User: The target is a MarR family transcriptional regulator.

Target sequence: MTTRWLTPEEQRAWRAYIAATHLLEDALDRQLQQDAGMPHLYYSILATLSEAPGRQLRMTDLAEALKITRSRLTYAVNRLEKDGLVRRESCRSDKRGSIAVLTDEGMAEVERAAPGHVETVRATLFDHLSEEQVGQLEEICGRITRALEGEEGARPAADDVPWRRRSSPPPCS

Starting minibinder: GSGFFEEILEEFDSFDDLIAYLDDLYDELEEIIDSGASDEAKELFKEFDEYYSKLVESVYDKDDEKAEYYYELFLELYKLISQ

This is the structural model for those sequences.
């Protein structure tokens, strides 16, 4: 037998980590669906663009920043473009690929949704942690991220792609 | 009757494998363009990017007819640019 089974302490930490990540993602998704009418990924795209120089990024750079595949990002950006929150620009010179640009409507949506989203992130996660634990969380997650990227960046599983998903329409008016 | 996705899954083991294939081809051409392509190749790449976008959307929406249409156009432009 060659399997290096988890120790009891590692097993407990593993179960806690998996449960926390599932519950946290569900809570953030529900909050953004209720308050902004969009999935967490879509909000993350808008927020990332809002913080980028010129409120734009190449599609390749945006996918890397979000740690998702090009195809998954493309599908999400297509949806956001149909909603008028993002637009695409073609490279005009010798620059590479499509650029995703946050529209004025997209920026307004981030500004509207950000306070409630931050309050939810605080209530679900950071209000429960000491300052030391926040630093440890950053270090732990950073180690995991670097290890996975060192294996030539495992792509998110395609089963996370929103096939056939339809979010509720946002309120219109 | 059999559709495009049924035929594609005979060639690929899964939708994940199809998506990975499309992304690999896109990455290959992007690298060619980044390394100093002609103005003609850059114009073709803009069209290729549009077909990629429509193809990906069609695959995710399970629109068999549109996926077939854009898959053929995507591959045609890939061949032209990668020559």
């Amino acid at each position: 037998m060659t399997t290096r089974w988890l120790t009891p302490e590692e097993q407990r930490a593993w179960r806690a980590y998996i449960a926390a990540t599932h519950l946290l993602e569900d809570a953030l998704d529900r909050q953004l669906q209720q308050d902004a009418g969009m999935p967490h990924l879509y909000y993350s795209i808008l927020a990332t663009l809002s913080e980028a120089p010129g409120r734009q990024l190449r599609m390749t750079d945006l996918a890397e920043a979000l740690k998702i595949t090009r195809s998954r990002l493309t599908y999400a950006v297509n949806r956001l473009e149909k909603d008028g929150l993002v637009r695409r620009e073609s490279c005009r010179s010798d620059k590479r690929g499509s650029i995703a640009v946050l529209t004025d409507e997209g920026m307004a949506e981030v500004e509207r949704a950000a306070p409630g989203h931050v309050e939810t992130v605080r209530a679900t996660l950071f209000d429960h942690l000491s300052e030391e634990q926040v630093g440890q969380l950053e270090e732990i997650c950073g180690r995991i991220t670097r290890a996975l990227e060192g294996e030539e960046g495992a792509r998110p599983a395609a089963d996370d792609v929103p096939w056939r998903r339809r979010s509720s329409p946002p309120p219109c008016s | 009757g059999s559709g495009f996705f049924e035929e594609i899954l005979e060639e690929f083991d899964s939708f994940d494998d199809l998506i990975a294939y499309l992304d690999d081809l896109y990455d290959e051409l992007e690298e060619i363009i980044d390394s100093g392509a002609s103005d003609e190749a850059k114009e073709l790449f803009k069209e290729f990017d549009e077909y990629y976008s429509k193809l990906v959307e069609s695959v995710y929406d399970k629109d068999d007819e549109k996926a077939e249409y854009y898959y053929e156009l995507f591959l045609e432009l890939y061949k032209l640019i990668s020559q």

Every structure and binding verdict here comes from computation, not experiment.

Is any binding penalty predicted from Y52D/K62M?

Model: Yes, a penalty, so the starting design remains the parent sequence, the best so far. Binder Tyr52, in helix 3, lies against target Arg70, Ser71 and Thr74 and hydrogen-bonds to the Ser71 backbone. Asp52 trades this for a salt bridge to Arg70. Binder Asp23 also picks up Arg70 and Tyr60 meets target Arg72, but binder Asp27 and Glu30 lose their Arg70 bridges. Loop position 62 makes no lasting contact either way, so the missing ring is the likelier cause.

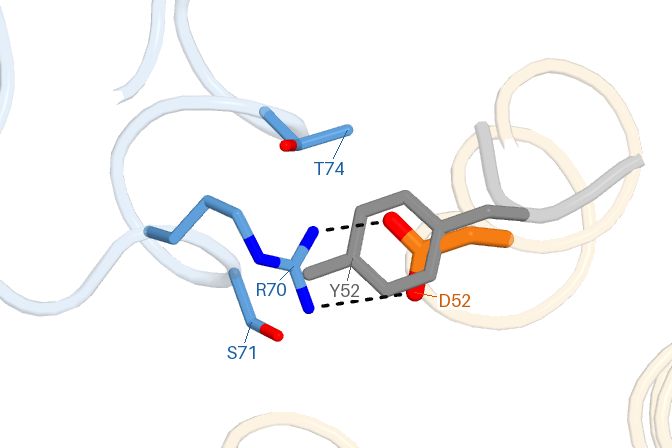
Y52D by target Arg70, Ser71 and Thr74, with the old side chain gray, the new one orange and target residues blue. Only one of the repeated predictions is pictured each time, with dashes for its possible hydrogen bonds; the text counts only contacts that most of the models share.

User: Compared with the parent sequence, does I19T/Y60K improve predicted binding?

Model: No, it declines sharply, and the candidate has no reliable pose. Binder Ile19 only grazes target Ser71, while binder Tyr60 rests against target Tyr75. Replacing that ring with a positive charge on an arginine-rich surface is plausibly costly, though neither swap is isolated.

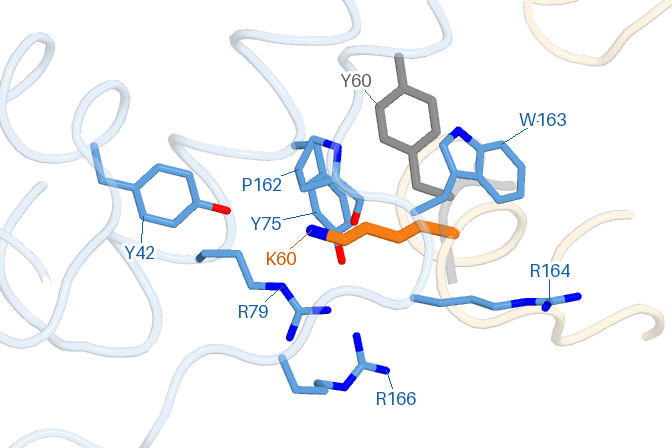
Y60K overlaid on the parent pose, near target Tyr75 and Arg79.

User: Would F15Y be a predicted gain or loss for binding?

Model: Neither one, and the parent sequence stays. Binder position 15, in helix 2, has no steady contact with the target, with or without the added hydroxyl.

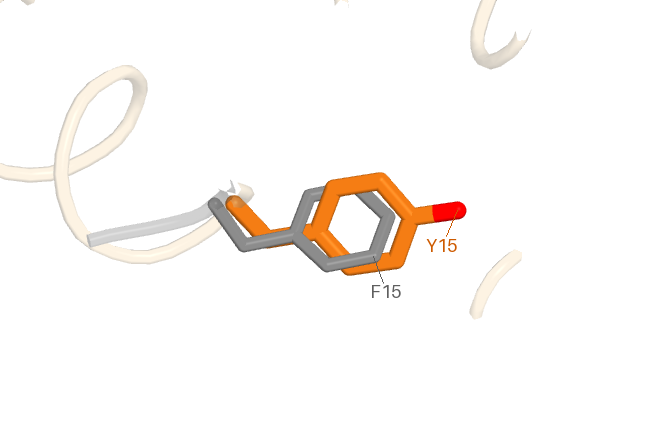
F15Y, with no target residue close enough to draw.

User: Label F15V/D16L/D27K as a predicted gain, loss or neutral for binding.

Model: A large loss, with no dependable pose. Binder Phe15 and Asp16 are off the interface, but Asp27 forms a salt bridge with target Arg70. Lysine there would turn attraction into repulsion, although the other swaps may contribute.

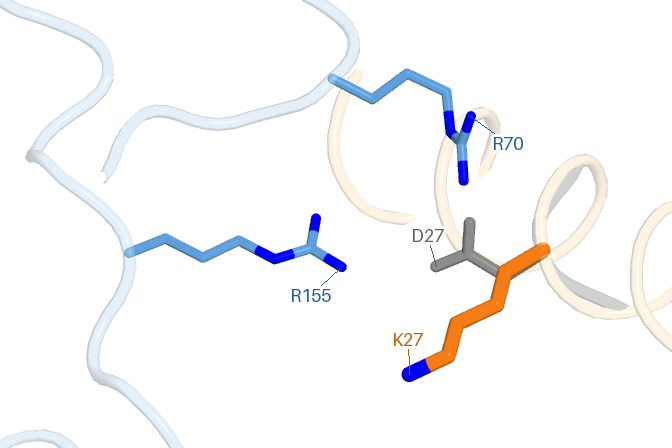
D27K overlaid on the parent pose, near target Arg70 and Arg155.

User: Statement: F15V/F45V would impair recognition of the target. True?

Model: True, recognition is predicted to suffer. Binder position 15 still makes no contact, and position 45 goes from brushing target Gly97 to brushing Lys95. Such faint contacts explain little; shrinking two aromatic side chains may loosen the binder's own packing.

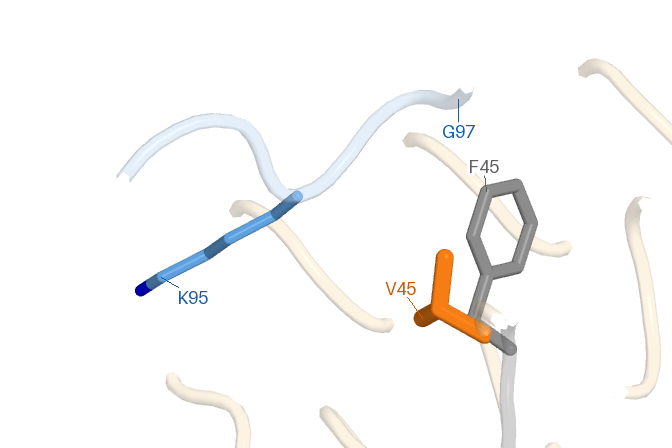
F45V near target Lys95 and Gly97.

User: Any binding penalty from D23W/Y26R?

Model: Yes, a heavy predicted penalty, and the pose becomes uncertain. In helix 2, binder Asp23 hydrogen-bonds to target Ser71, and binder Tyr26 leans on target Arg70. Tryptophan brings bulk to a small polar contact, and arginine would face a like charge. Either could be responsible.

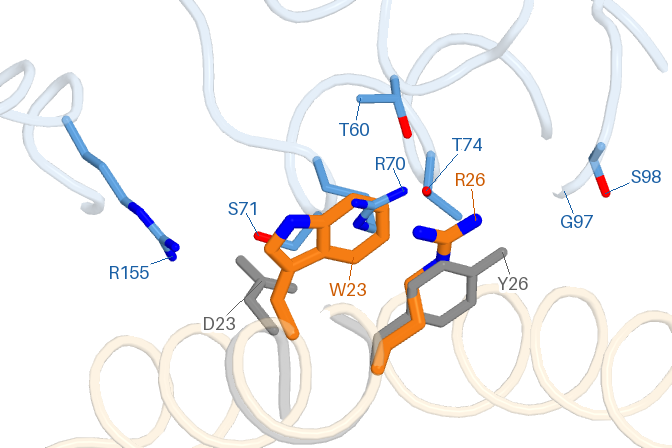
D23W/Y26R overlaid on the parent pose, around target Arg70 and Ser71.

User: Against the parent sequence, is binding improved by D61Q?

Model: No, predicted binding declines, and no trustworthy pose emerges. Binder Asp61 hydrogen-bonds to target Tyr75 and pairs with target Arg79. Glutamine can still hydrogen-bond but is longer and neutral, which suggests that this spot prefers a short acid.

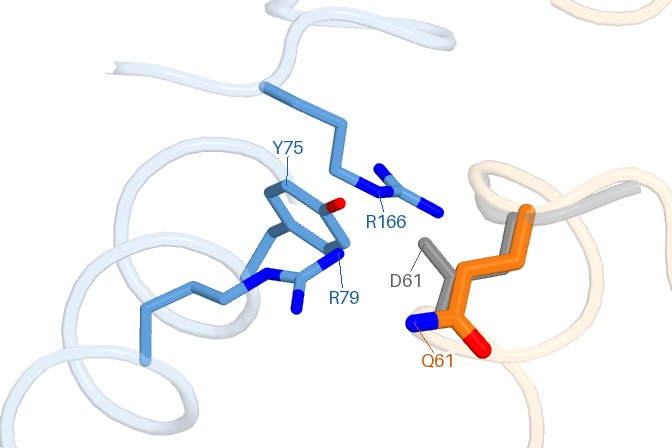
D61Q overlaid on the parent pose, near target Tyr75 and Arg79.

User: Would V56R be a gain or a loss?

Model: A large predicted loss, leaving the candidate without a convincing pose. Binder Val56, in helix 3, nestles against Ser71 and Thr74 on a target helix. A long, charged arginine probably cannot fit that close contact.

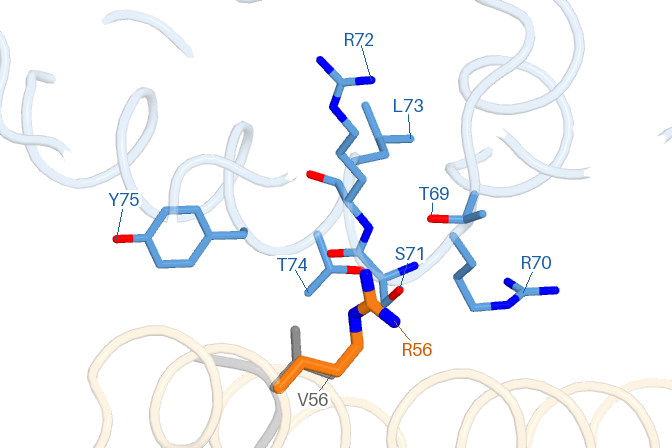
V56R overlaid on the parent pose, among target Arg70, Ser71, Thr74 and Tyr75.

User: How would you label K46V: gain, loss or neutral?

Model: A predicted gain, making this candidate the parent sequence. Binder Lys46 touches target Ser90 and hydrogen-bonds to the Cys91 backbone. With valine the pose shifts, and both Val46 and binder Glu43 settle against target Lys95. Removing a positive charge beside this basic loop may let it sit more comfortably.

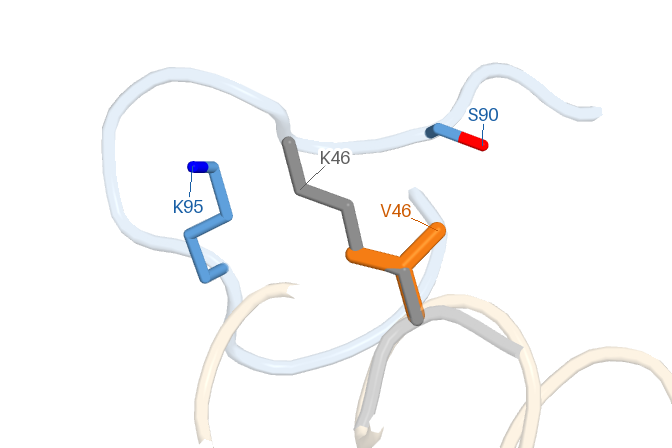
K46V by target Ser90 and Lys95, with the old binder overlaid on the new pose.

User: Statement: D49A/D61A/Y70R would impair recognition. True?

Model: True, predicted recognition is badly impaired, and no firm pose remains. Binder Asp49 lies against target Gly97 and hydrogen-bonds to Ser98, including its backbone, while binder Asp61 bonds to target Tyr75. Alanine side chains cannot supply those bonds, a likely source of the loss. The binder's Tyr70, in helix 4, makes no contact, but its share cannot be separated.

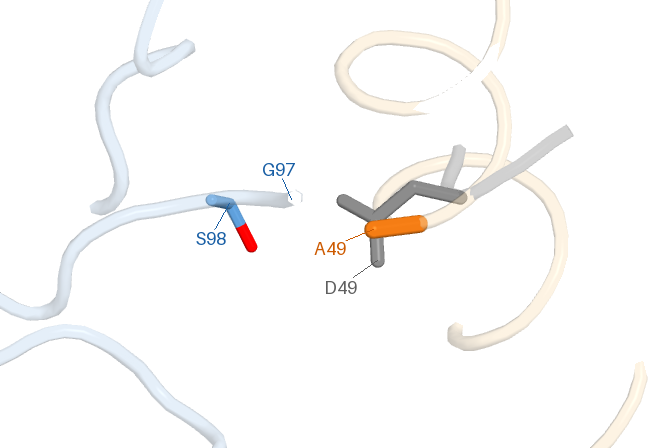
D49A overlaid on the parent pose, beside target Gly97 and Ser98.

User: Does Y78L carry any binding penalty?

Model: Yes, a penalty is predicted. Binder position 78, in helix 4, has no steady target contact as either residue. Elsewhere, binder Asp23 gains contact with target Ser71, while binder Asp49 loses its bond to the target's Ser98 backbone. The effect seems indirect, perhaps passing through the binder's helix packing.

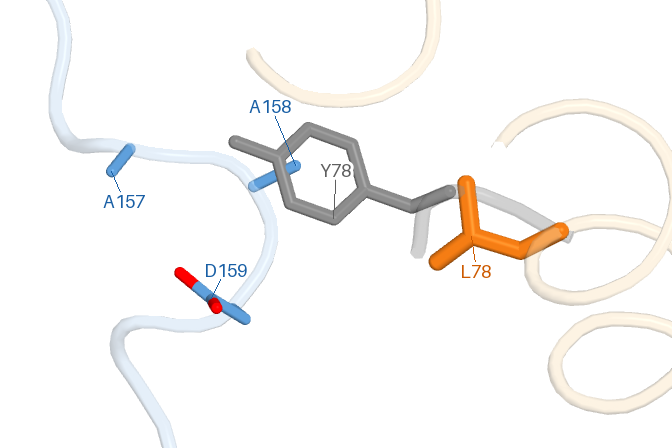
Y78L with target Ala157, Ala158 and Asp159.

User: Does E30Y/F45Q bind better than the parent sequence?

Model: No, predicted binding drops steeply, with no credible pose. Binder Glu30 hydrogen-bonds to target Thr60 and bridges to Arg70, and binder Phe45 now rests on target Arg96. The candidate gives up both a complementary charge and a flat surface for an arginine to lie on, so the blame cannot be divided.

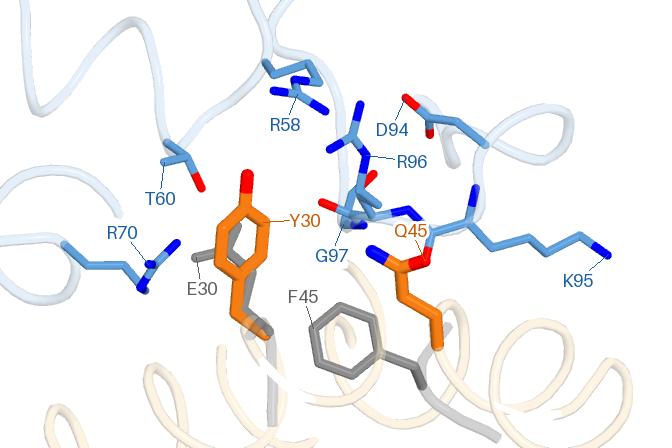
E30Y/F45Q overlaid on the parent pose, near target Thr60, Arg70 and Arg96.

User: Is K42E/F45W a gain or a loss for binding?

Model: A predicted loss. Binder Glu42 keeps the contact Lys42 has with target Lys95 and adds a salt bridge, while Trp45, like Phe45, lies on target Arg96. But the pose moves, and binder Glu43 and Val46 lose hold of Lys95. The new acid may compete for that lysine, or the larger ring may displace the loop.

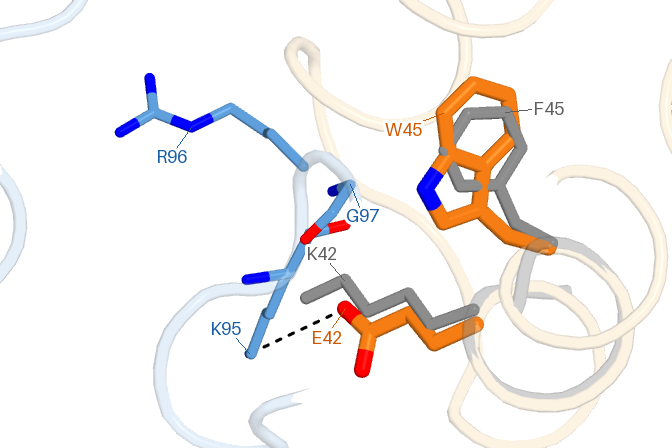
K42E/F45W by target Lys95, Arg96 and Gly97, with the old binder overlaid on the new pose.

User: Label E11Q/E43D/E76L as gain, loss or neutral.

Model: Neutral in the prediction, so the parent sequence is kept. Binder Asp43 retains the salt bridge to target Lys95 but lacks the longer glutamate's packing. The pose shifts, and binder Asp49 no longer rests on target Gly97. Binder positions 11 and 76 stay off the interface.

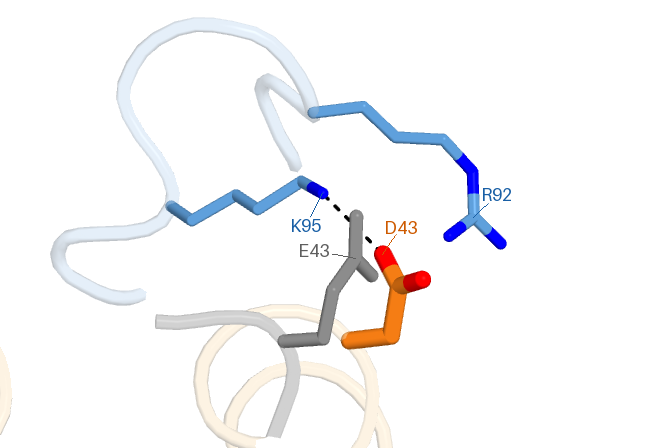
E43D near target Arg92 and Lys95.

User: Statement: E43D/L44Y/L77K would impair recognition. True?

Model: Not true; predicted recognition improves, and this becomes the parent sequence. Binder Asp43 again keeps just the bridge to target Lys95, and the pose shifts. Binder positions 44 and 77 make no steady contact before or after, so contacts don't explain the gain. Since E43D also appears in a neutral candidate, L44Y or L77K may help indirectly.

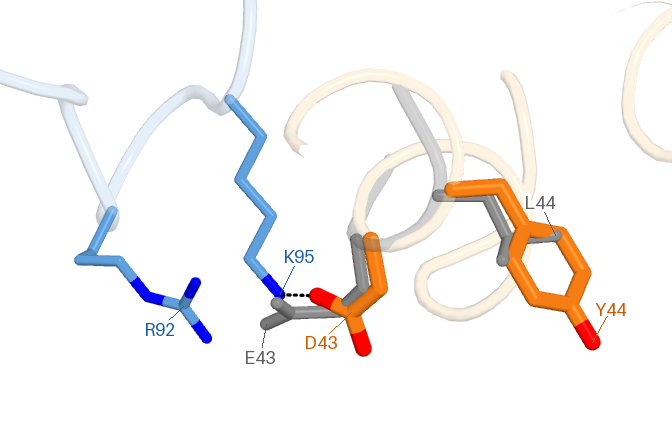
E43D/L44Y with target Arg92 and Lys95, the old binder overlaid on the new pose.

User: Any binding penalty from I19L/E57V?

Model: None; it's a predicted bonus, and both swaps are carried forward. Binder Leu19 sits against target Ser71, which Ile19 only skims. Binder Val57 gives up the Glu57 salt bridge to target Lys82, keeps contact with Tyr75 and adds Asn78. As the pose adjusts, binder Asp23 gains a bond to the Ser71 backbone, binder Ser53 loses its bonds to Asn78, and binder Phe45 leaves target Gly97. Closer nonpolar packing may outweigh those losses, but neither swap can be credited alone.

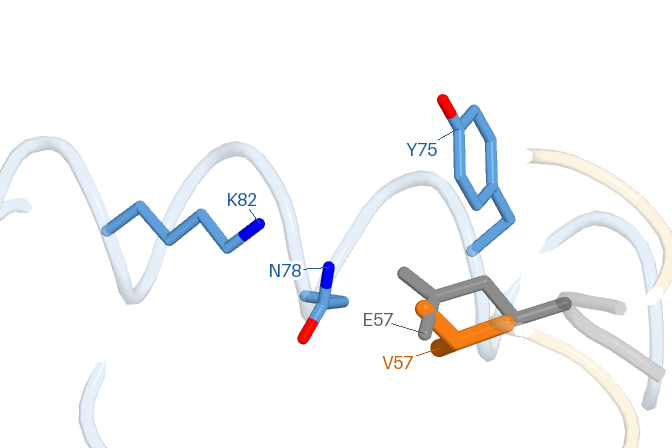
E57V beside target Tyr75, Asn78 and Lys82.

User: Which design is best overall, and what does this target want?

Model: The best carries I19L/E43D/L44Y/K46V/E57V/L77K. It is predicted to bind far better than the start, with a confidently modelled interface.

Final sequence: GSGFFEEILEEFDSFDDLLAYLDDLYDELEEIIDSGASDEAKDYFVEFDEYYSKLVVSVYDKDDEKAEYYYELFLEKYKLISQ

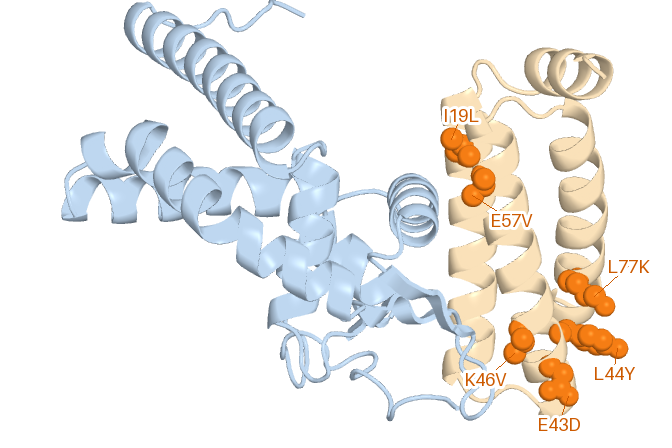
The final complex, with the target pale blue, the binder pale orange and side chains that differ from the start as orange spheres.

The predictions favor acids and close packing from binder helices 2 and 3 against a basic surface. On helix 2, that means Asp27 and Glu30 for target Arg70, with Tyr26 alongside, Asp34 for target Arg96, and Asp23 and Leu19 at target Ser71.

On helix 3, they favor aromatic Tyr52 and Tyr60 and compact Val56 and Val57 along the target helix from Arg70 to Asn78, with Asp61 bonding to Tyr75. The target's Lys95 to Ser98 stretch suits an acid at binder position 43, Phe45, a small nonpolar Val46 and a hydrogen-bonding Asp49.

They disfavor arginine at binder position 56, glutamine at 61 and leucine at the noncontacting position 78. Candidates with several swaps also argue, less directly, against positive charges at 26, 27 or 60 and against removing interface rings or acids that anchor Arg70 and Ser98. An added salt bridge is no guarantee: those from binder Asp52 and Glu42 come with lost neighboring contacts and weaker predicted binding.